The target was a plasmid pRiA4b ORF-3 family protein from Flammeovirgaceae.

Its sequence: MSGKVYQFKMNLVEAKPPIWRRFQVYADITFEELHYIIQTVMEWGDNHLWAFTIPGVKGVITPDLEEAESDDKDPQETVLSDLVKEEKATIMYEYDFGDSWLHELKLEKILEPEDGKFYPNCEMGMGAGPLENVGGIWGYMRVLEALKNPKDDEHKEVKRWFKEMEMEDYDPSYFDASEVSAWLRELYED

The starting minibinder: RRDFDRFIRKQLLAQLKALLKKHGIDVKGMTLEDRVEAARNNPDISKTPRFRKIRRRYRKLLR

Predicted structure:
Amino acid sequence: MSGKVYQFKMNLVEAKPPIWRRFQVYADITFEELHYIIQTVMEWGDNHLWAFTIPGVKGVITPDLEEAESDDKDPQETVLSDLVKEEKATIMYEYDFGDSWLHELKLEKILEPEDGKFYPNCEMGMGAGPLENVGGIWGYMRVLEALKNPKDDEHKEVKRWFKEMEMEDYDPSYFDASEVSAWLRELYED
Amino acid sequence: RRDFDRFIRKQLLAQLKALLKKHGIDVKGMTLEDRVEAARNNPDISKTPRFRKIRRRYRKLLR
């Protein structure tokens, strides 16, 4: 897998409407690097613990080494292509063990890198990355429901909160893959 | 130190570089603080939803 590119489709589990990203990474990155790429495409700040789990692989891949079990793996030392080798393979990624932002990554394609193309990149996606610290996906969807419906009992309170947080221009449907790819380039270009 | 090395600081540097470059501003030699100030002082940038989100994240970093 050295020198190959993995194309993933990542879905935020339970999100309605769907929130997802299609992105490409070198197959020989570490799981720590994959974590940072996910944080970037979701526009999250790496403020919480996280873990990857892979069906059929014992243990979790997590930076939480003080609570690590014997089969758990250090993300800094675990190469993506050592554990994920076939198209249709699935990886689960949990960010924030309190809010439990659960993602399913599906390896769609194993590709040769294209001449003139930068990796990592984001090809496509849908929906803004959720606001953090709102009670996970269910709390987020409740906030959006309240914001959307002027007759909702919490509409005025949520709208006031958005004003106080300077989020009056927040658009939960906004996603721009070219913008995110530019950020990935700036993070990884030497 | 710890705040200097945090990933959110690296993200903000990348986001501001992309945003300023889009508006023709070179960030060579500019700190994060310099980039925020340059964006804030440019009327074509400072009122954009993208910059407002960057500014909010930056303020949270300073806390």

Every structure and binding change here was predicted by computer, not measured.

We began with A14R+Q15F, in the binder's first helix. In simulations of the complex, this variant was predicted to bind far less favorably than the starting design, which remained our reference. Originally, A14 lay against target E186 and L187, while Q15 hydrogen-bonded to target E43 and rested on W183. The variant could not be placed reliably, so crowding by the larger side chains was only a guess.

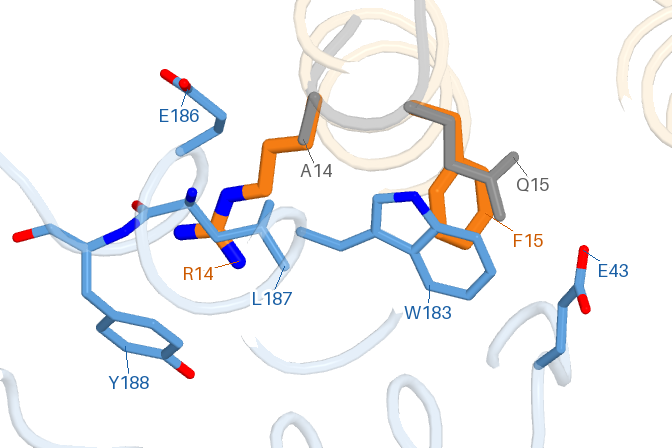
A14R+Q15F laid onto the earlier pose, with old side chains gray, new ones orange, and target residues, including W183 and E186, blue. The close-ups each come from a single predicted structure, whose polar contacts are dashed; the discussion ignores those that don't recur across predictions.

Next came Q11L+Q15L. Following these substitutions, the binder was expected to bind far less tightly, and the reference stood. Q11 had hydrogen-bonded to the backbone of target W44, and Q15 to target E43. Leucine side chains can make neither bond, but no dependable structure emerged to show what they did instead.

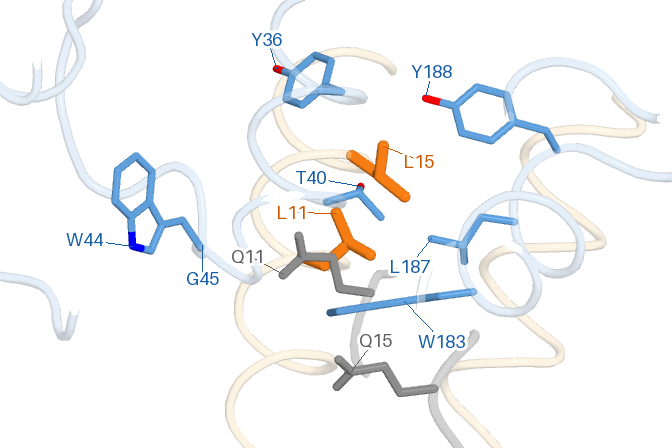
Q11L+Q15L, with target T40, W44, W183 and L187.

The Q11L+Q15M variant showed improved predicted binding and became the reference. L11 only grazed target T40, W44 and L187, while M15 lay against target W183. Both glutamine hydrogen bonds were gone, so they were evidently dispensable. This variant differed from the previous one only at position 15, which isolated the advantage of methionine over leucine. Perhaps its flexible, unbranched chain fitted against the tryptophan in a way that branched leucine could not.

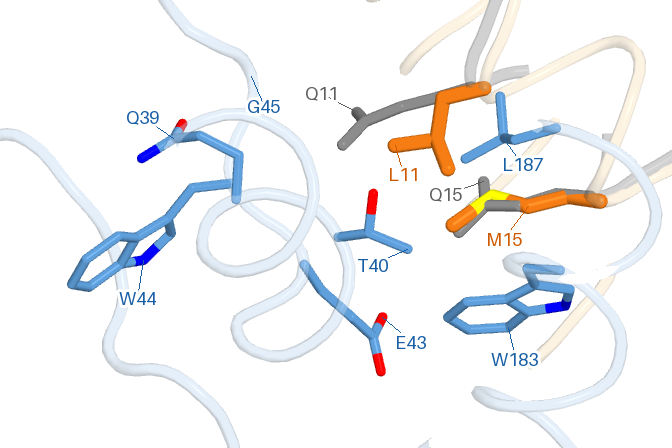
Q11L+Q15M, with target T40, E43, W44 and W183.

We then computed D3K+I8K against that reference; the outcome was negative for binding, and the pair was dropped. D3 had no lasting partner, whereas K3 formed a salt bridge with target E32. I8 had rested on target G45, whereas K8 hydrogen-bonded to target N47. Binder F7 also lost contact with G45. The new polar interactions, which must compete with water, may not have repaid the lost packing.

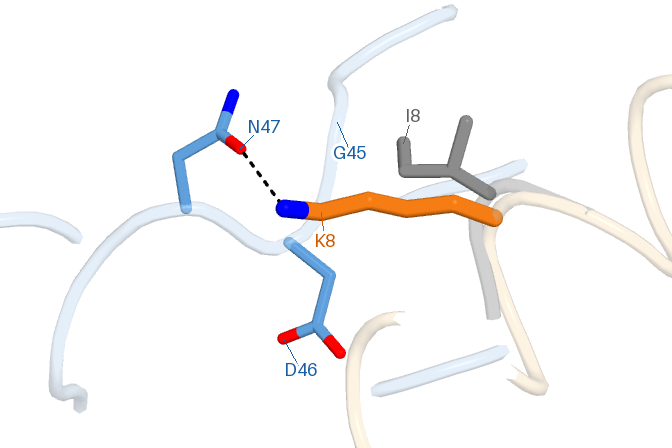
I8K, with target G45, D46 and N47.

In the modelled complex, I8L+K53Y bound far less favorably than the reference and was set aside. L8 only brushed target G45, where isoleucine had packed. In the binder's third helix, Y53 exchanged lysine's salt bridge with target E43 for a hydrogen bond to that residue's backbone. Losing a positive charge beside this acidic surface was a plausible cost, although either substitution could have been responsible.

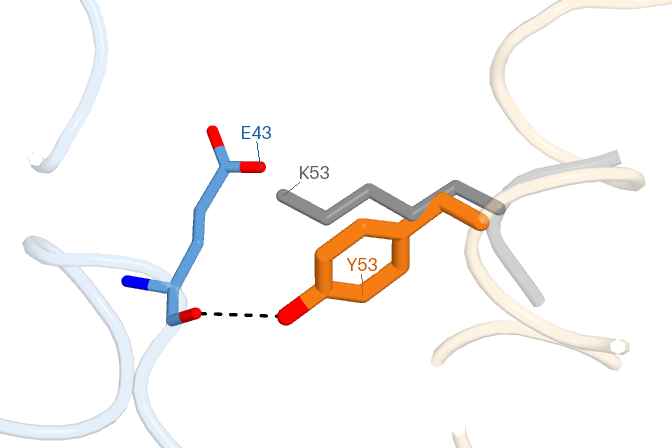
K53Y, with target E43.

Following F4S+K53R, the binder was predicted to bind about as tightly as the reference, which stayed. F4 had leaned on target D46 and N47; S4 instead hydrogen-bonded to the side chain and backbone of D46. R53 left the salt bridge with target E43 and lay against target Y174. The whole binder shifted, with its F7 leaving target Q39, G45 and D46 for L187. Gains and losses apparently cancelled.

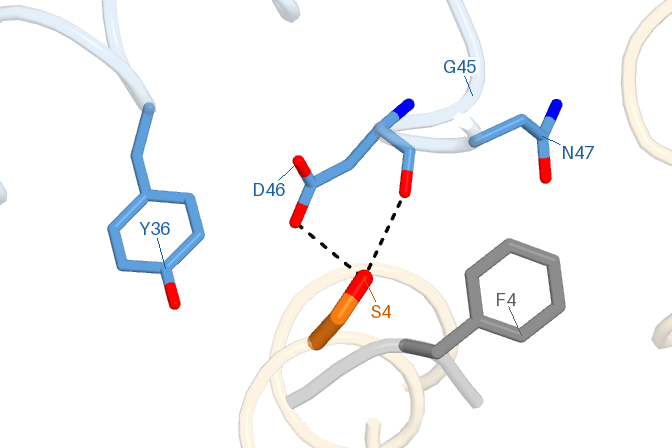
F4S, with target G45, D46 and N47.

The I8N+M15H variant showed greatly reduced binding in the prediction and was not kept. Polar side chains replaced the nonpolar ones that had covered target G45 and W183. Losing that packing could have mattered, but the modelled complex was too uncertain to explain the result.

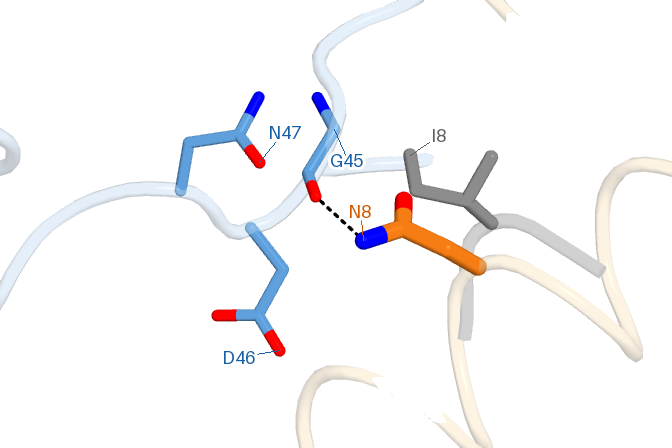
I8N, with target G45, D46 and N47.

Computed against the reference, F4G+I8S was positive for binding, and both substitutions were carried forward. Glycine removed the ring that had rested on target D46 and N47, leaving only glancing contact. S8 hydrogen-bonded to the backbone of target G45, where isoleucine had simply packed, and binder R56 regained a contact with target M167. Small residues may have let the helix settle more comfortably against this target loop.

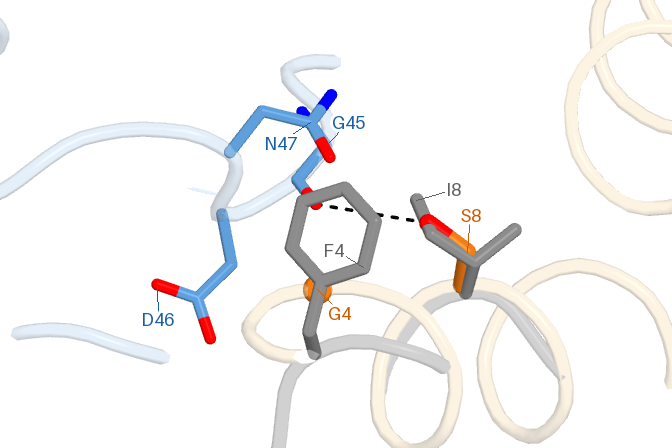
F4G+I8S, with target G45, D46 and N47.

With P49Q+R57M, both in the third helix, the variant was predicted to bind more favorably and became the new reference. P49 had touched target D169; Q49 lay along target Y170 and D171 and hydrogen-bonded to the D171 backbone. M57 gave up arginine's hydrogen bonds to the backbone of target E43 and W44, and only skimmed that loop. Elsewhere, binder L11 settled onto target T40 and W183, and binder R52 traded its salt bridge with target D169 for a bond to the E168 backbone. Glutamine's reach and amide group offered a plausible explanation, but neither substitution was tested alone.

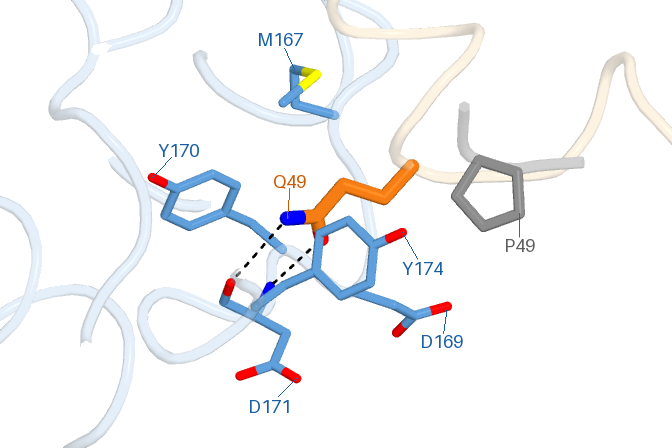
P49Q, with target D169, Y170 and D171.

Following G4A+R50N, the binder was expected to bind less tightly, so the reference held. A4 made closer contact with target D46 than glycine had. R50 had formed salt bridges with target E43 and E179; the shorter, neutral N50 still touched target W183 but offered only a hydrogen bond to E179. Binder L11 and A14 both came away from W183. The lost charge and looser packing probably outweighed the gains, which included a salt bridge from binder K21 to target E186.

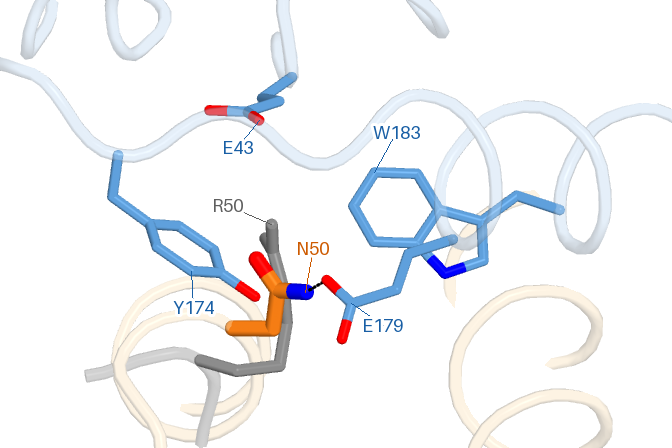
R50N, with target E43, E179 and W183.

The Q49M+R59N variant showed reduced predicted binding and was discarded. M49 lay against target M167, D169 and Y170, but could not reproduce glutamine's hydrogen bond to the D171 backbone. N59 lost arginine's salt bridge with target E166 and found no stable replacement. Each substitution removed a polar link to the same acidic loop, which suggested that nonpolar contact alone was a poor exchange there.

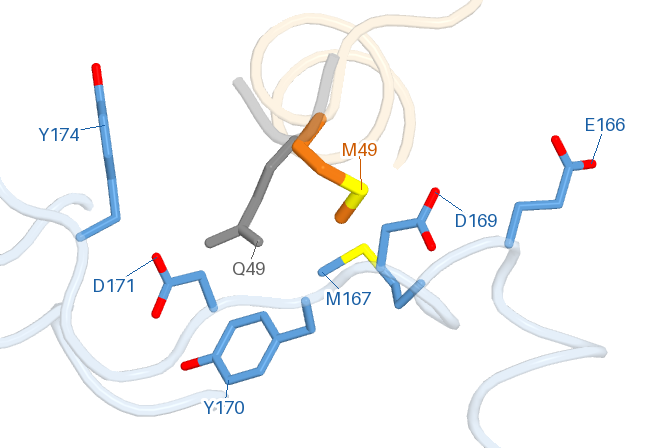
Q49M, with target M167, D169, Y170 and D171.

For S8N+A18V, the computed outcome was roughly flat, and the reference was unchanged. N8 rested on target G45, much as S8 did in the reference. V18 packed against target A182 and W183, which alanine had scarcely reached, but binder A14 moved from W183 to L187. Contact seemed to have been redistributed with little net benefit. The tolerance of N8 also hinted that histidine had been the larger problem in I8N+M15H, although the surrounding sequence differed.

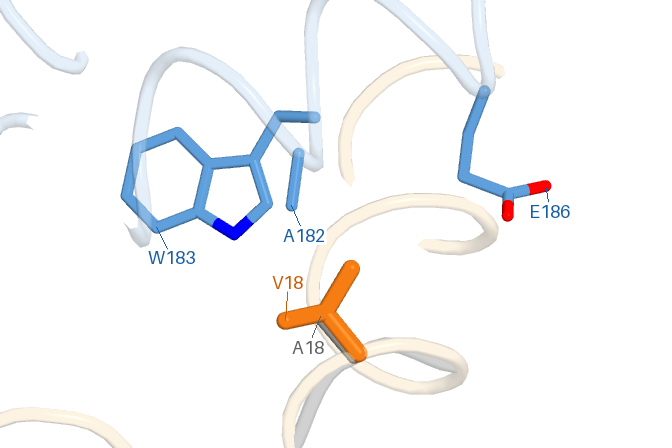
A18V, with target A182, W183 and E186.

In simulations, K53R+K60M was predicted to bind about as favorably as the reference and was not adopted. R53 kept lysine's salt bridge with target E43 and its bond to the G129 backbone, while adding backbone hydrogen bonds to target M42, E43 and P130. Binder position 60 moved from target N47 to E132. The richer network brought no predicted gain, and the contacts did not explain why.

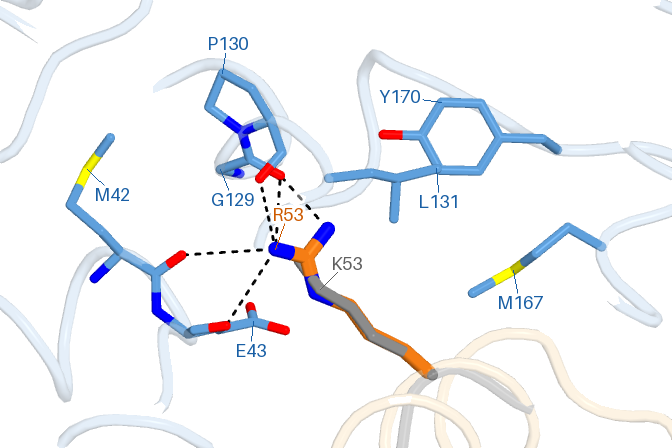
K53R, with target M42, E43, G129 and P130.

The next step was K10R+L11E, after which the binder was predicted to bind far less tightly; the reference stayed. R10 hydrogen-bonded to the backbone of target L187, which lysine had only grazed. E11, however, lost leucine's packing against target T40 and W183. The binder shifted, pulling its F7 off target Y36, Q39 and D46 and bringing its D5 near the like-charged target E132. A carboxylate was probably ill suited to a largely nonpolar spot on an acidic target.

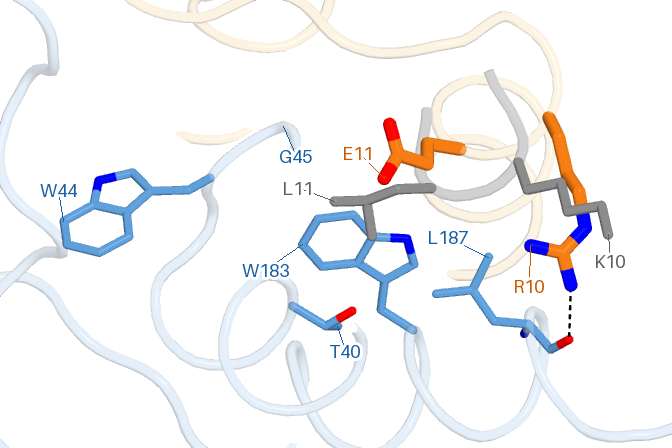
K10R+L11E, with target T40, W183 and L187.

The D3Q+K10E variant showed essentially unchanged modelled binding and was not carried forward. D3 had brushed target D46, whereas Q3 hydrogen-bonded to target Y36. Binder position 10 stayed at the fringe of target L187 despite its reversed charge. That tolerance pointed toward L11E as the likelier cause of the previous step's loss.

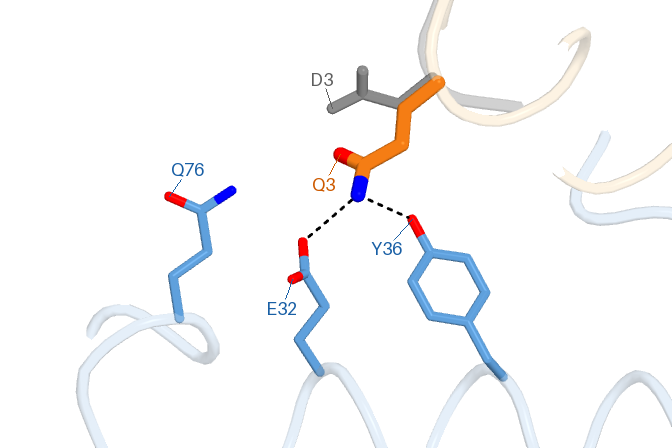
D3Q, with target E32, Y36 and Q76.

Computed against the reference, L11A+R50H was strongly negative for binding and was rejected. A11 no longer reached target T40 and W183 as leucine had. H50 hydrogen-bonded to target E43 and E179 and lay against Y174 and W183, but arginine's salt bridges were gone. The losses of nonpolar bulk and of positive charge may both have contributed.

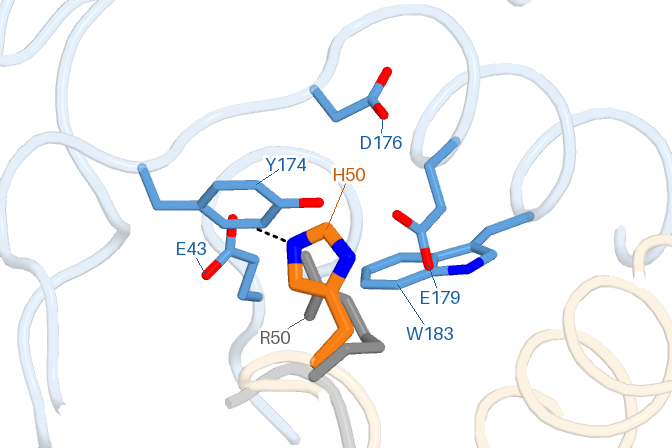
R50H, with target E43, Y174, E179 and W183.

In the modelled complex, A14K+R52L bound far less favorably, leaving the reference in place. A14 had sat against target W183 and E186, and R52 had hydrogen-bonded to the backbone of target E168. No trustworthy arrangement was found for the variant. As with A14R, a long side chain may not have fitted at position 14, though each came paired with another substitution.

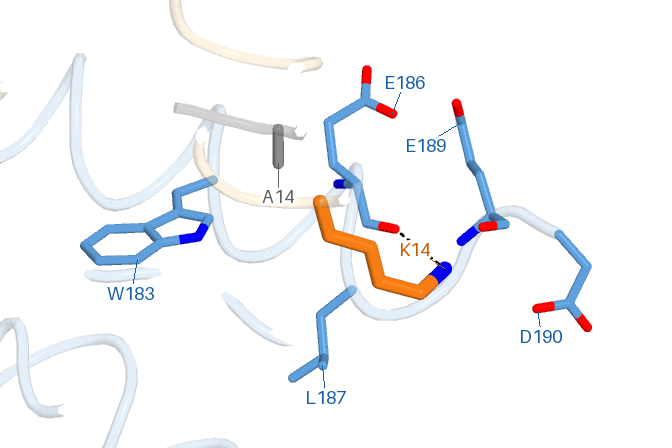
A14K, with target W183, E186 and L187.

The best design overall carried F4G+I8S+Q11L+Q15M+P49Q+R57M. It was predicted to bind far better than the start, with a confidently modelled interface.

Its sequence: RRDGDRFSRKLLLAMLKALLKKHGIDVKGMTLEDRVEAARNNPDISKTQRFRKIRRMYRKLLR

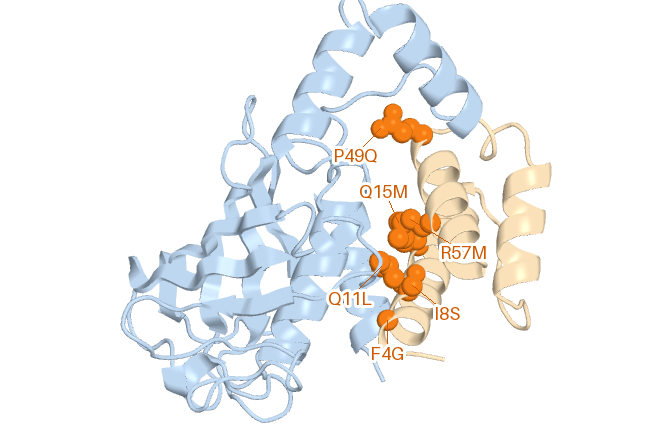
The final complex, with the target pale blue, the binder pale orange, and side chains that differ from the start as orange spheres.

So what did this target want from a binder? Along the first helix, the predictions favored a nonpolar face: F7 against target Y36, Q39, G45 and D46, leucine at 11 against target T40 and W183, and methionine at 15 on W183. Beside these sat a small alanine at 14, and K17 paired with target E186. Glycine at 4 and serine at 8 were favored together, facing the target loop around G45.

Along the third helix, the predictions favored long polar and positive side chains: glutamine at 49 for the backbone of target D171, arginine at 50 between target E43 and E179, and lysine or arginine at 53 near E43. Binder R52 reached the backbone of target E168, and R55 and R59 paired with target E166.

The changes to avoid, inferred mostly from paired substitutions, were long side chains at binder position 14, a charged or very small residue at 11, leucine or a ring at 15, and loss of positive charge at 50, 53 or 59. Extra hydrogen bonds or salt bridges elsewhere did not reliably improve predicted binding.